Scientist: The target is an ATPase from Marinobacterium, possibly just one domain of it, and the binder is a 70-residue minibinder.

Target sequence: MQIDTFRDIIHWTKAYHQQLSDSLKKSSDANRDEKARLLLDYLSEHEAKLARAVDAFEKSDNLKALNTWVMEYLDKKPIKSFAQIDAPFADLSAEEIIQRVEEEHRDIVELYKFLAGRAVATPAVDLLEELAALERHEAMRLSNASNMLGDI

Starting binder: EEFKKIKKAFERFVEEEEKIYKEEKKEFSGLSNPDVGVVFLDFADQALFEWIIFWAKLLEVSLKRKKEKK

Computed backbone of the complex, before any changes:
Amino acid sequence: MQIDTFRDIIHWTKAYHQQLSDSLKKSSDANRDEKARLLLDYLSEHEAKLARAVDAFEKSDNLKALNTWVMEYLDKKPIKSFAQIDAPFADLSAEEIIQRVEEEHRDIVELYKFLAGRAVATPAVDLLEELAALERHEAMRLSNASNMLGDI
Amino acid sequence: EEFKKIKKAFERFVEEEEKIYKEEKKEFSGLSNPDVGVVFLDFADQALFEWIIFWAKLLEVSLKRKKEKK
């Protein structure tokens, strides 16, 4: 995906969560542990819904922030690709799966915080901080679930 | 036994979830873009409901395993 503007970052985030959803679903078909399959099915649907929530955010009337050019900021922080792994969770336990997914959400939080620290336009900073807050709360909820799954 | 452990973990999940939800509600209600806050709160409500369904399914699975043990 070519990324020139903050709108492109939001498109990347939407696509990333959808790809994560697809990978979780594929892994659920392959994982032999019933508890892990239940978690993978839930997380797959959850990530797909998050992708749609991010899409709704993009359609807000904050067009000035969305069209802010960001290419030069991204040269210093590589955006990782998820698409190379067909079923990355197929051999993982439920605890390993949720910790891995939590790490993905925390990585997105760090990306948005990095970009917000470099944005010169206040609407772009607000946009990135609001998206970071969404992803941070998702990471907190995943951490809660991870802790409780680790106790069983 | 497995069911009792899962039930206790679920109860603790709900306790911590209440704390997370309170913080989330404050933050999303105070966003400079109130329309964005509404979307995020709606998503958070749906996510919480779906987590509860996940825990219910996990308890159901543990009951099946309990019946199958000798």
């Amino acid at each position: 995906m070519q990324i020139d503007t903050f709108r492109d970052i939001i498109h990347w985030t939407k696509a990333y969560h959808q790809q994560l959803s697809d990978s979780l679903k594929k892994s659920s078909d392959a994982n032999r542990d019933e508890k892990a399959r239940l978690l993978l099915d839930y997380l797959s649907e959850h990530e797909a819904k998050l992708a749609r929530a991010v899409d709704a955010f993009e359609k807000s009337d904050n067009l000035k922030a969305l069209n802010t050019w960001v290419m030069e900021y991204l040269d210093k922080k590589p955006i990782k690709s998820f698409a190379q792994i067909d079923a990355p969770f197929a051999d993982l336990s439920a605890e390993e799966i949720i910790q891995r997914v939590e790490e993905e959400h925390r990585d997105i939080v760090e990306l948005y915080k990095f970009l917000a620290g470099r944005a010169v336009a206040t609407p772009a900073v607000d946009l990135l901080e609001e998206l970071a807050a969404l992803e941070r709360h998702e990471a907190m909820r995943l951490s809660n679930a991870s802790n409780m799954l680790g106790d069983i | 036994e497995e069911f009792k452990k899962i039930k206790k973990a679920f109860e603790r999940f709900v306790e911590e979830e209440e704390k997370i939800y309170k913080e989330e509600k404050k933050e999303f209600s105070g966003l400079s873009n109130p329309d964005v806050g509404v979307v995020f709160l709606d998503f958070a409500d749906q996510a919480l409901f779906e987590w509860i369904i996940f825990w219910a399914k996990l308890l159901e699975v543990s009951l099946k395993r309990k019946k199958e043990k000798k």

What is the site like?

Colleague: It is mostly helical, mixing nonpolar target residues such as Leu38, Phe57 and Met148 with charged ones such as Lys49, Glu130 and Arg141. The binder covers it with two helices and a connecting loop. Every structure and outcome here is computed, not measured.

Scientist: Is F40Q/Q46W, in the second helix, likely to make the binder stickier?

Colleague: No, likely unchanged, so the parent sequence, the best so far, stays. The binder's Gln40 still meets target Phe57 but loses Leu134, while its Trp46 lies against target His46 and Lys49. The loss and gain may cancel.

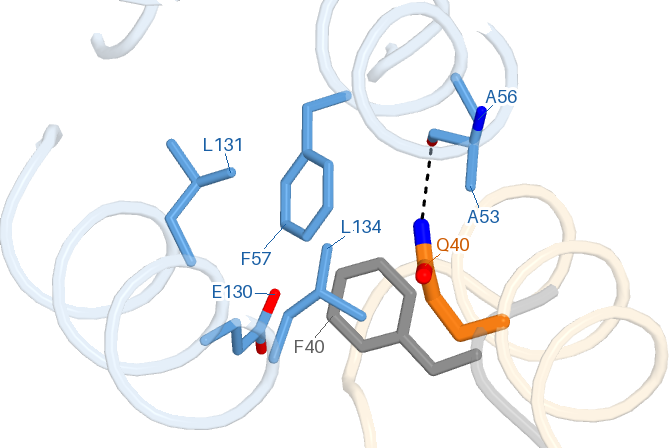
F40Q near target Phe57 and Leu134, with the old side chain gray, the new one orange and target residues blue. Each close-up shows one of several predicted models, with close polar atoms joined by dashes; a bond that most other predictions lack is treated as absent in the text.

Scientist: Does E24L/F54M, with one replacement in each helix, favour binding or disfavour it?

Colleague: It strongly disfavours it in the prediction, and is dropped. The binder's Glu24 pairs with target Arg141, and its Phe54 rests on target Leu38, Leu39 and Leu149. The variant cannot be placed reliably, so its contacts can't say which replacement matters.

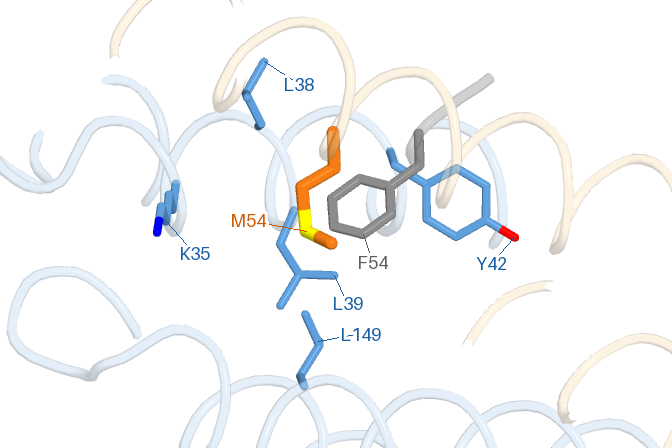
F54M near target Leu38, Leu39 and Leu149, with the variant laid onto the earlier design's pose.

Scientist: In terms of binding, is E50N an improvement or a regression over the parent sequence?

Colleague: A large predicted regression, so we leave it. Glu50, in the binder's second helix, lies against target Tyr42 and forms a salt bridge with Lys49. Shorter, neutral asparagine holds no lasting contact, and the pose changes. That charge pair may help position the binder.

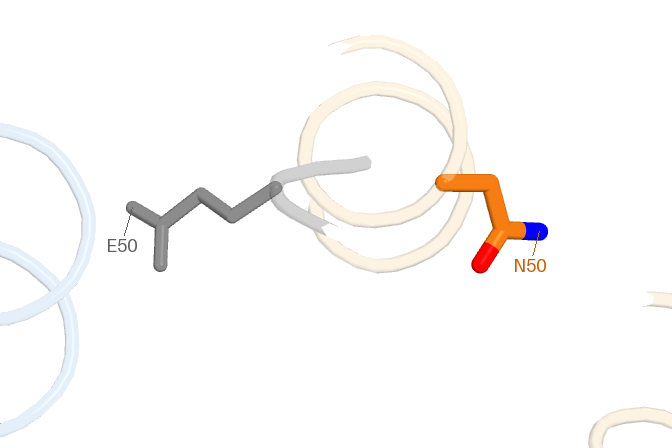
E50N, with the old binder laid onto the new pose and no target residue near enough to draw.

Scientist: Is R12I/E24A, in the first helix, likely to make it stickier?

Colleague: Yes, likely stickier, and it becomes the parent sequence. The binder's position 12 lets go of target Met148. Its Ala24 still touches target His137, giving up the Arg141 salt bridge but also removing a negative charge beside Glu138. Relieving that repulsion may help, though neither replacement is tested alone.

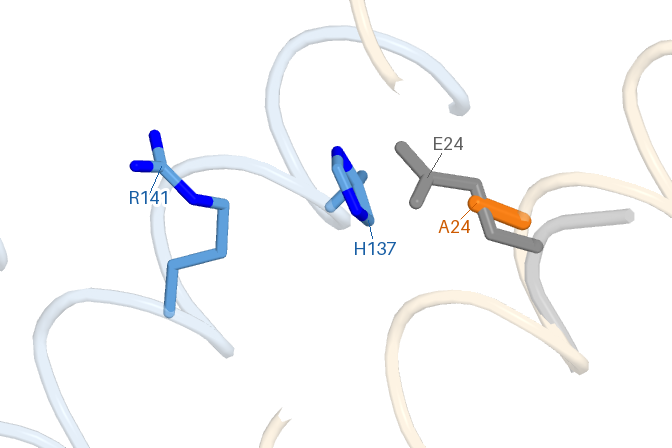
E24A beside target His137 and Arg141.

Scientist: Does V36L, early in the second helix, favour binding?

Colleague: The prediction leans neither way, so valine stays. The longer leucine keeps target Phe57 and reaches Glu130, while the binder's Phe43 loses target Ala53. Either nonpolar side chain seems adequate.

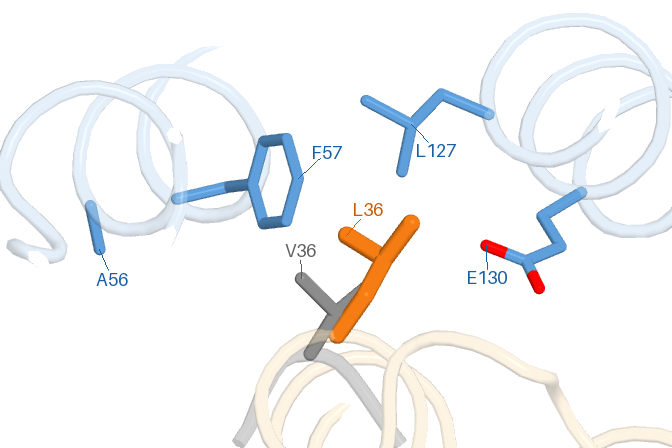
V36L near target Phe57 and Glu130.

Scientist: Is R65Q, near the binder's C-terminus, an improvement or a regression?

Colleague: Neither; it is predicted to perform on par, and isn't kept. The arginine forms a salt bridge with target Asp33, whereas glutamine only grazes Glu34 and Lys35. This peripheral charge pair apparently adds little.

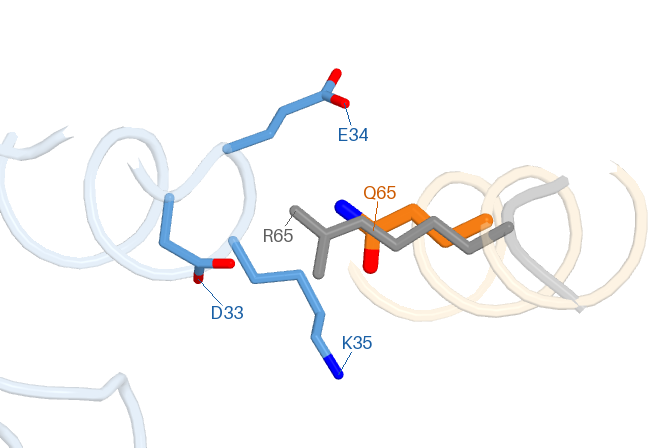
R65Q near target Asp33, Glu34 and Lys35.

Scientist: Is F40E likely to make the binder stickier?

Colleague: No, likely less sticky, so phenylalanine stays. The binder's ring lies against target Phe57, Glu130 and Leu134. Glutamate still touches Phe57 but puts a negative charge near Glu130. Since similarly sized glutamine is tolerated alongside Q46W, charge may be the trouble, though Trp46 could be masking a cost there.

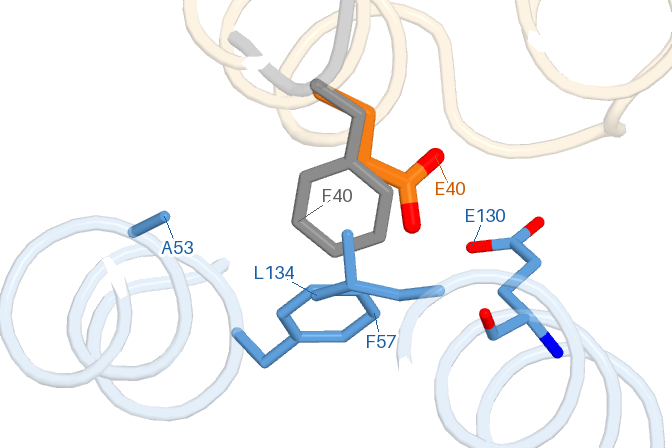
F40E among target Phe57, Glu130 and Leu134.

Scientist: Does A24G/S62W favour binding or disfavour it?

Colleague: Neither, the model suggests, and the parent sequence stands. Without its methyl group, the binder's position 24 only brushes target His137. Its Trp62, late in the second helix, settles against target Ile152, which serine hardly reaches. One small contact seems traded for another.

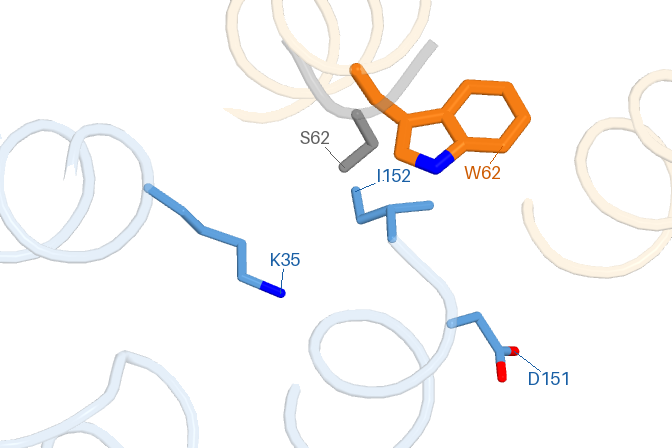
S62W near target Lys35, Asp151 and Ile152.

Scientist: Is A9I, in the first helix, an improvement or a regression?

Colleague: A predicted improvement, and it is carried forward. Alanine touches only target Asp151, while isoleucine also reaches Met148 and Ile152. This step has a single replacement, so the credit is clear. The larger branched side chain probably fills space against those nonpolar residues.

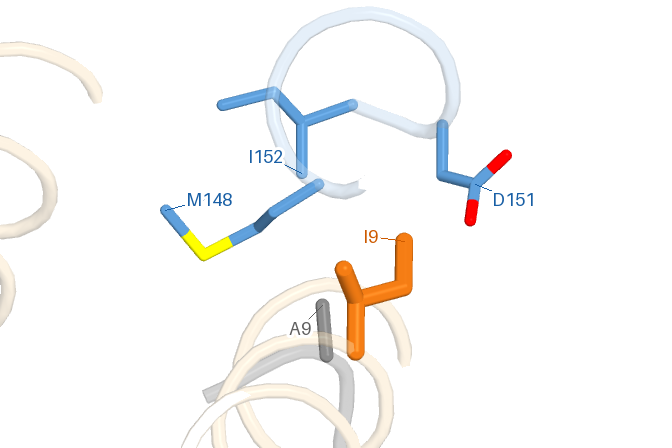
A9I against target Met148, Asp151 and Ile152.

Scientist: Is I9V/F13L, on the same helix, likely to make it stickier?

Colleague: No, likely less sticky, and it is set aside. The binder's Val9 falls short of target Met148. Its Leu13 keeps Met148 but loses the packing on target Asn144 and Ala145, and the backbone hydrogen bond with Asn144. Both side chains shrink, and either could be responsible.

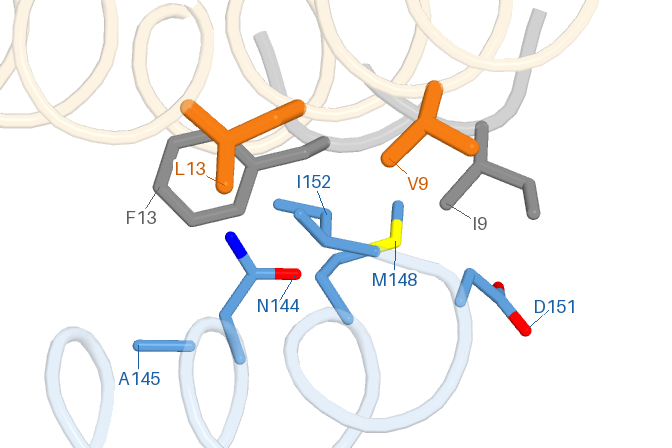
I9V and F13L near target Asn144, Ala145, Met148 and Ile152.

Scientist: Does L58I, in the second helix, favour binding?

Colleague: It appears neutral in the prediction, so leucine stays. Both isomers lie against target Lys35 and Leu38, which suggests the branching matters little.

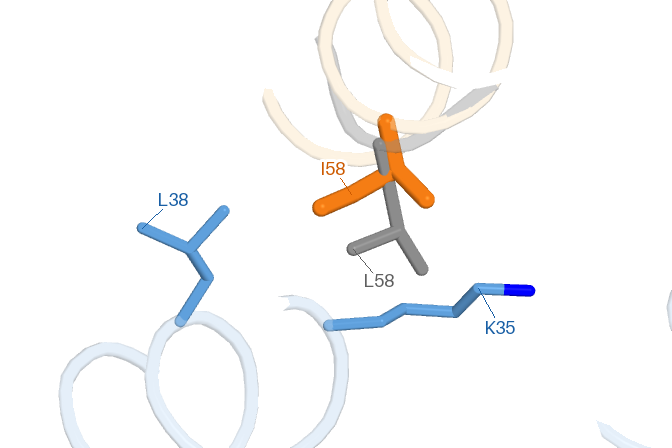
L58I beside target Lys35 and Leu38.

Scientist: Is W51G/W55G, in the middle of that helix, an improvement or a regression?

Colleague: Neither; it is computed to be on par, and isn't adopted. The binder's Trp51 touches target Tyr42, Leu43, Arg141, Leu142 and Ala145, and its Trp55 touches target Leu39, Ile98, Ala145, Met148 and Leu149. The glycines lose nearly all of this. Binder Glu17 gains a salt bridge with target Arg141, but the contacts don't really explain the tolerance. Extensive contact need not make a residue essential.

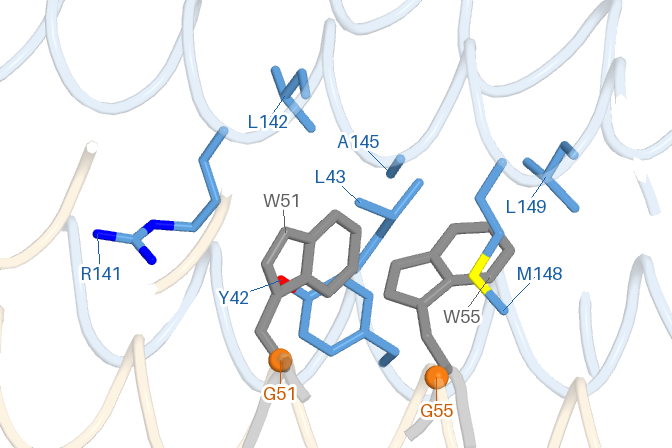
W51G and W55G near target Tyr42, Arg141, Ala145 and Met148.

Scientist: Is E17D/F54Y likely to make the binder stickier?

Colleague: No, likely far less sticky, so it is discarded. In the binder's first helix, the shorter Asp17 loses the hydrogen bond to target Asn144. Its Tyr54 keeps target Tyr42 but leaves Leu38 and Leu39. A hydroxyl may suit that greasy patch poorly, though either replacement could be the cause.

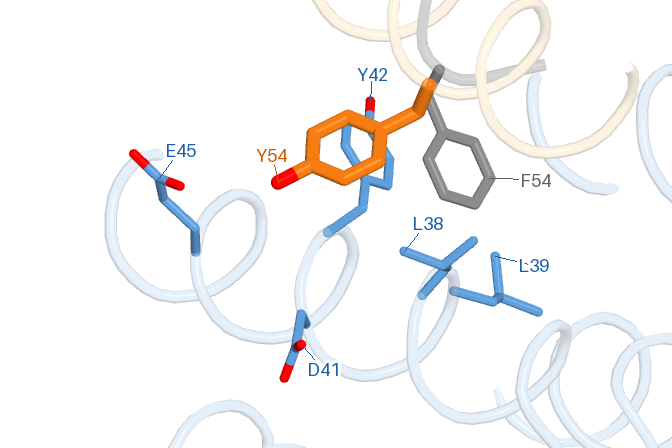
F54Y near target Leu38, Leu39 and Tyr42.

Scientist: Does F13L/E17A/L31E favour binding or disfavour it?

Colleague: The model strongly disfavours it, and none of it is kept. The binder's Leu13 again holds only target Met148, and its Ala17 cannot hydrogen-bond to target Asn144. In the binder's loop, Glu31 puts an acid beside target Glu130, where leucine was uncharged. Lost grip around Asn144 and repulsion may both contribute.

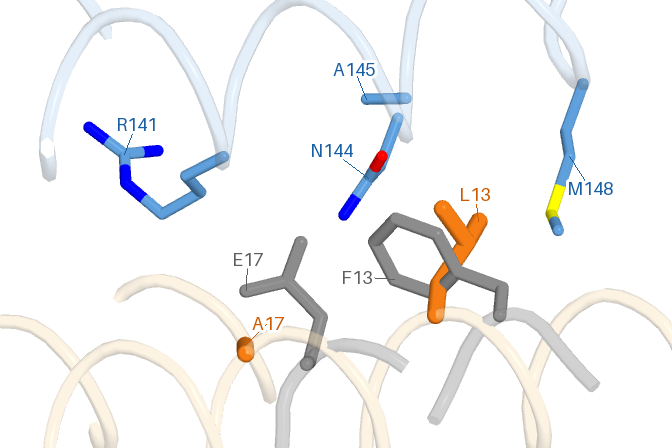
F13L and E17A near target Arg141, Asn144, Ala145 and Met148.

Scientist: Is L31F/W51A/L58I an improvement or a regression?

Colleague: A predicted improvement, giving a new parent sequence. The binder's Phe31 keeps target Glu130 and adds Phe57, an aromatic partner. Its Ala51 only skims target Tyr42 and Arg141, and its Glu17 now pairs with Arg141, as in the glycine variant. Binder Ile58 keeps the same partners and is neutral alone, so the gain probably involves the new ring, the room freed at 51, or both.

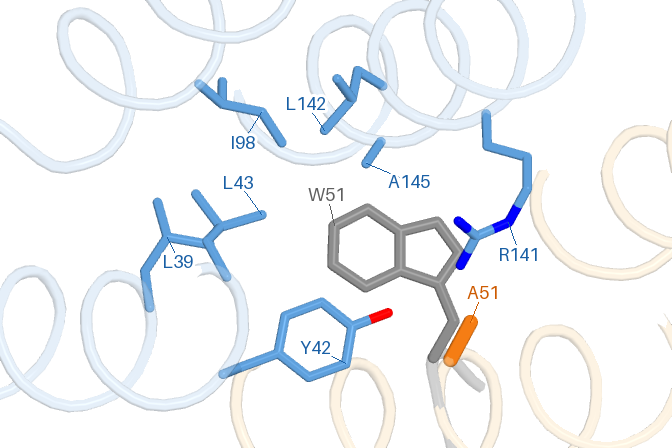
W51A near target Tyr42, Leu43, Arg141 and Ala145.

Scientist: Is E17Q/V61L likely to make it stickier?

Colleague: No, likely unchanged, so the parent sequence stays. The binder's Gln17 trades the salt bridge with target Arg141 for a hydrogen bond to its backbone, and keeps the bond to Asn144. Binder Leu61 rests on target Glu34, which valine scarcely touches. Reach and hydrogen bonding may matter more than charge at 17.

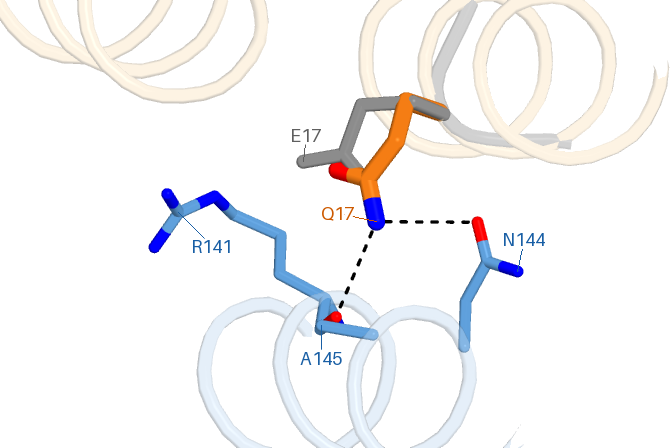
E17Q beside target Arg141, Asn144 and Ala145.

Scientist: Which design comes out best overall?

Colleague: The one carrying A9I/R12I/E24A/L31F/W51A/L58I. It is predicted to bind far better than the starting binder, with a confidently modelled interface.

Its sequence: EEFKKIKKIFEIFVEEEEKIYKEAKKEFSGFSNPDVGVVFLDFADQALFEAIIFWAKILEVSLKRKKEKK

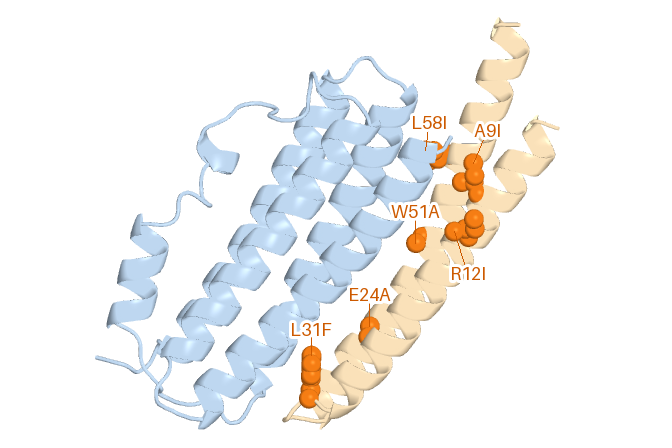
The whole final complex, with the target pale blue, the binder pale orange and side chains that differ from the start as orange spheres.

Scientist: So what does this target want from a binder?

Colleague: On the binder's first helix, the predictions favour a sizeable nonpolar residue at 9, against target Met148 and Ile152. They also favour Phe13 and a long hydrogen-bonding side chain at 17, both by target Asn144, and accept a small residue at 24. Around target Phe57, they favour uncharged side chains, with phenylalanine at binder positions 31 and 40. On the second helix, they favour Glu50 facing target Lys49, and Phe54 on target Leu38 and Leu39. Binder position 51 can be small, while 36, 58 and 65 tolerate the changes tried.

They argue against acids near target Glu130, losing the acid at binder position 50, shortening 13 or 17, and replacing Phe54. The evidence is firmest at 9, 40 and 50, where single replacements shift the prediction; the other preferences are inferred from combined changes.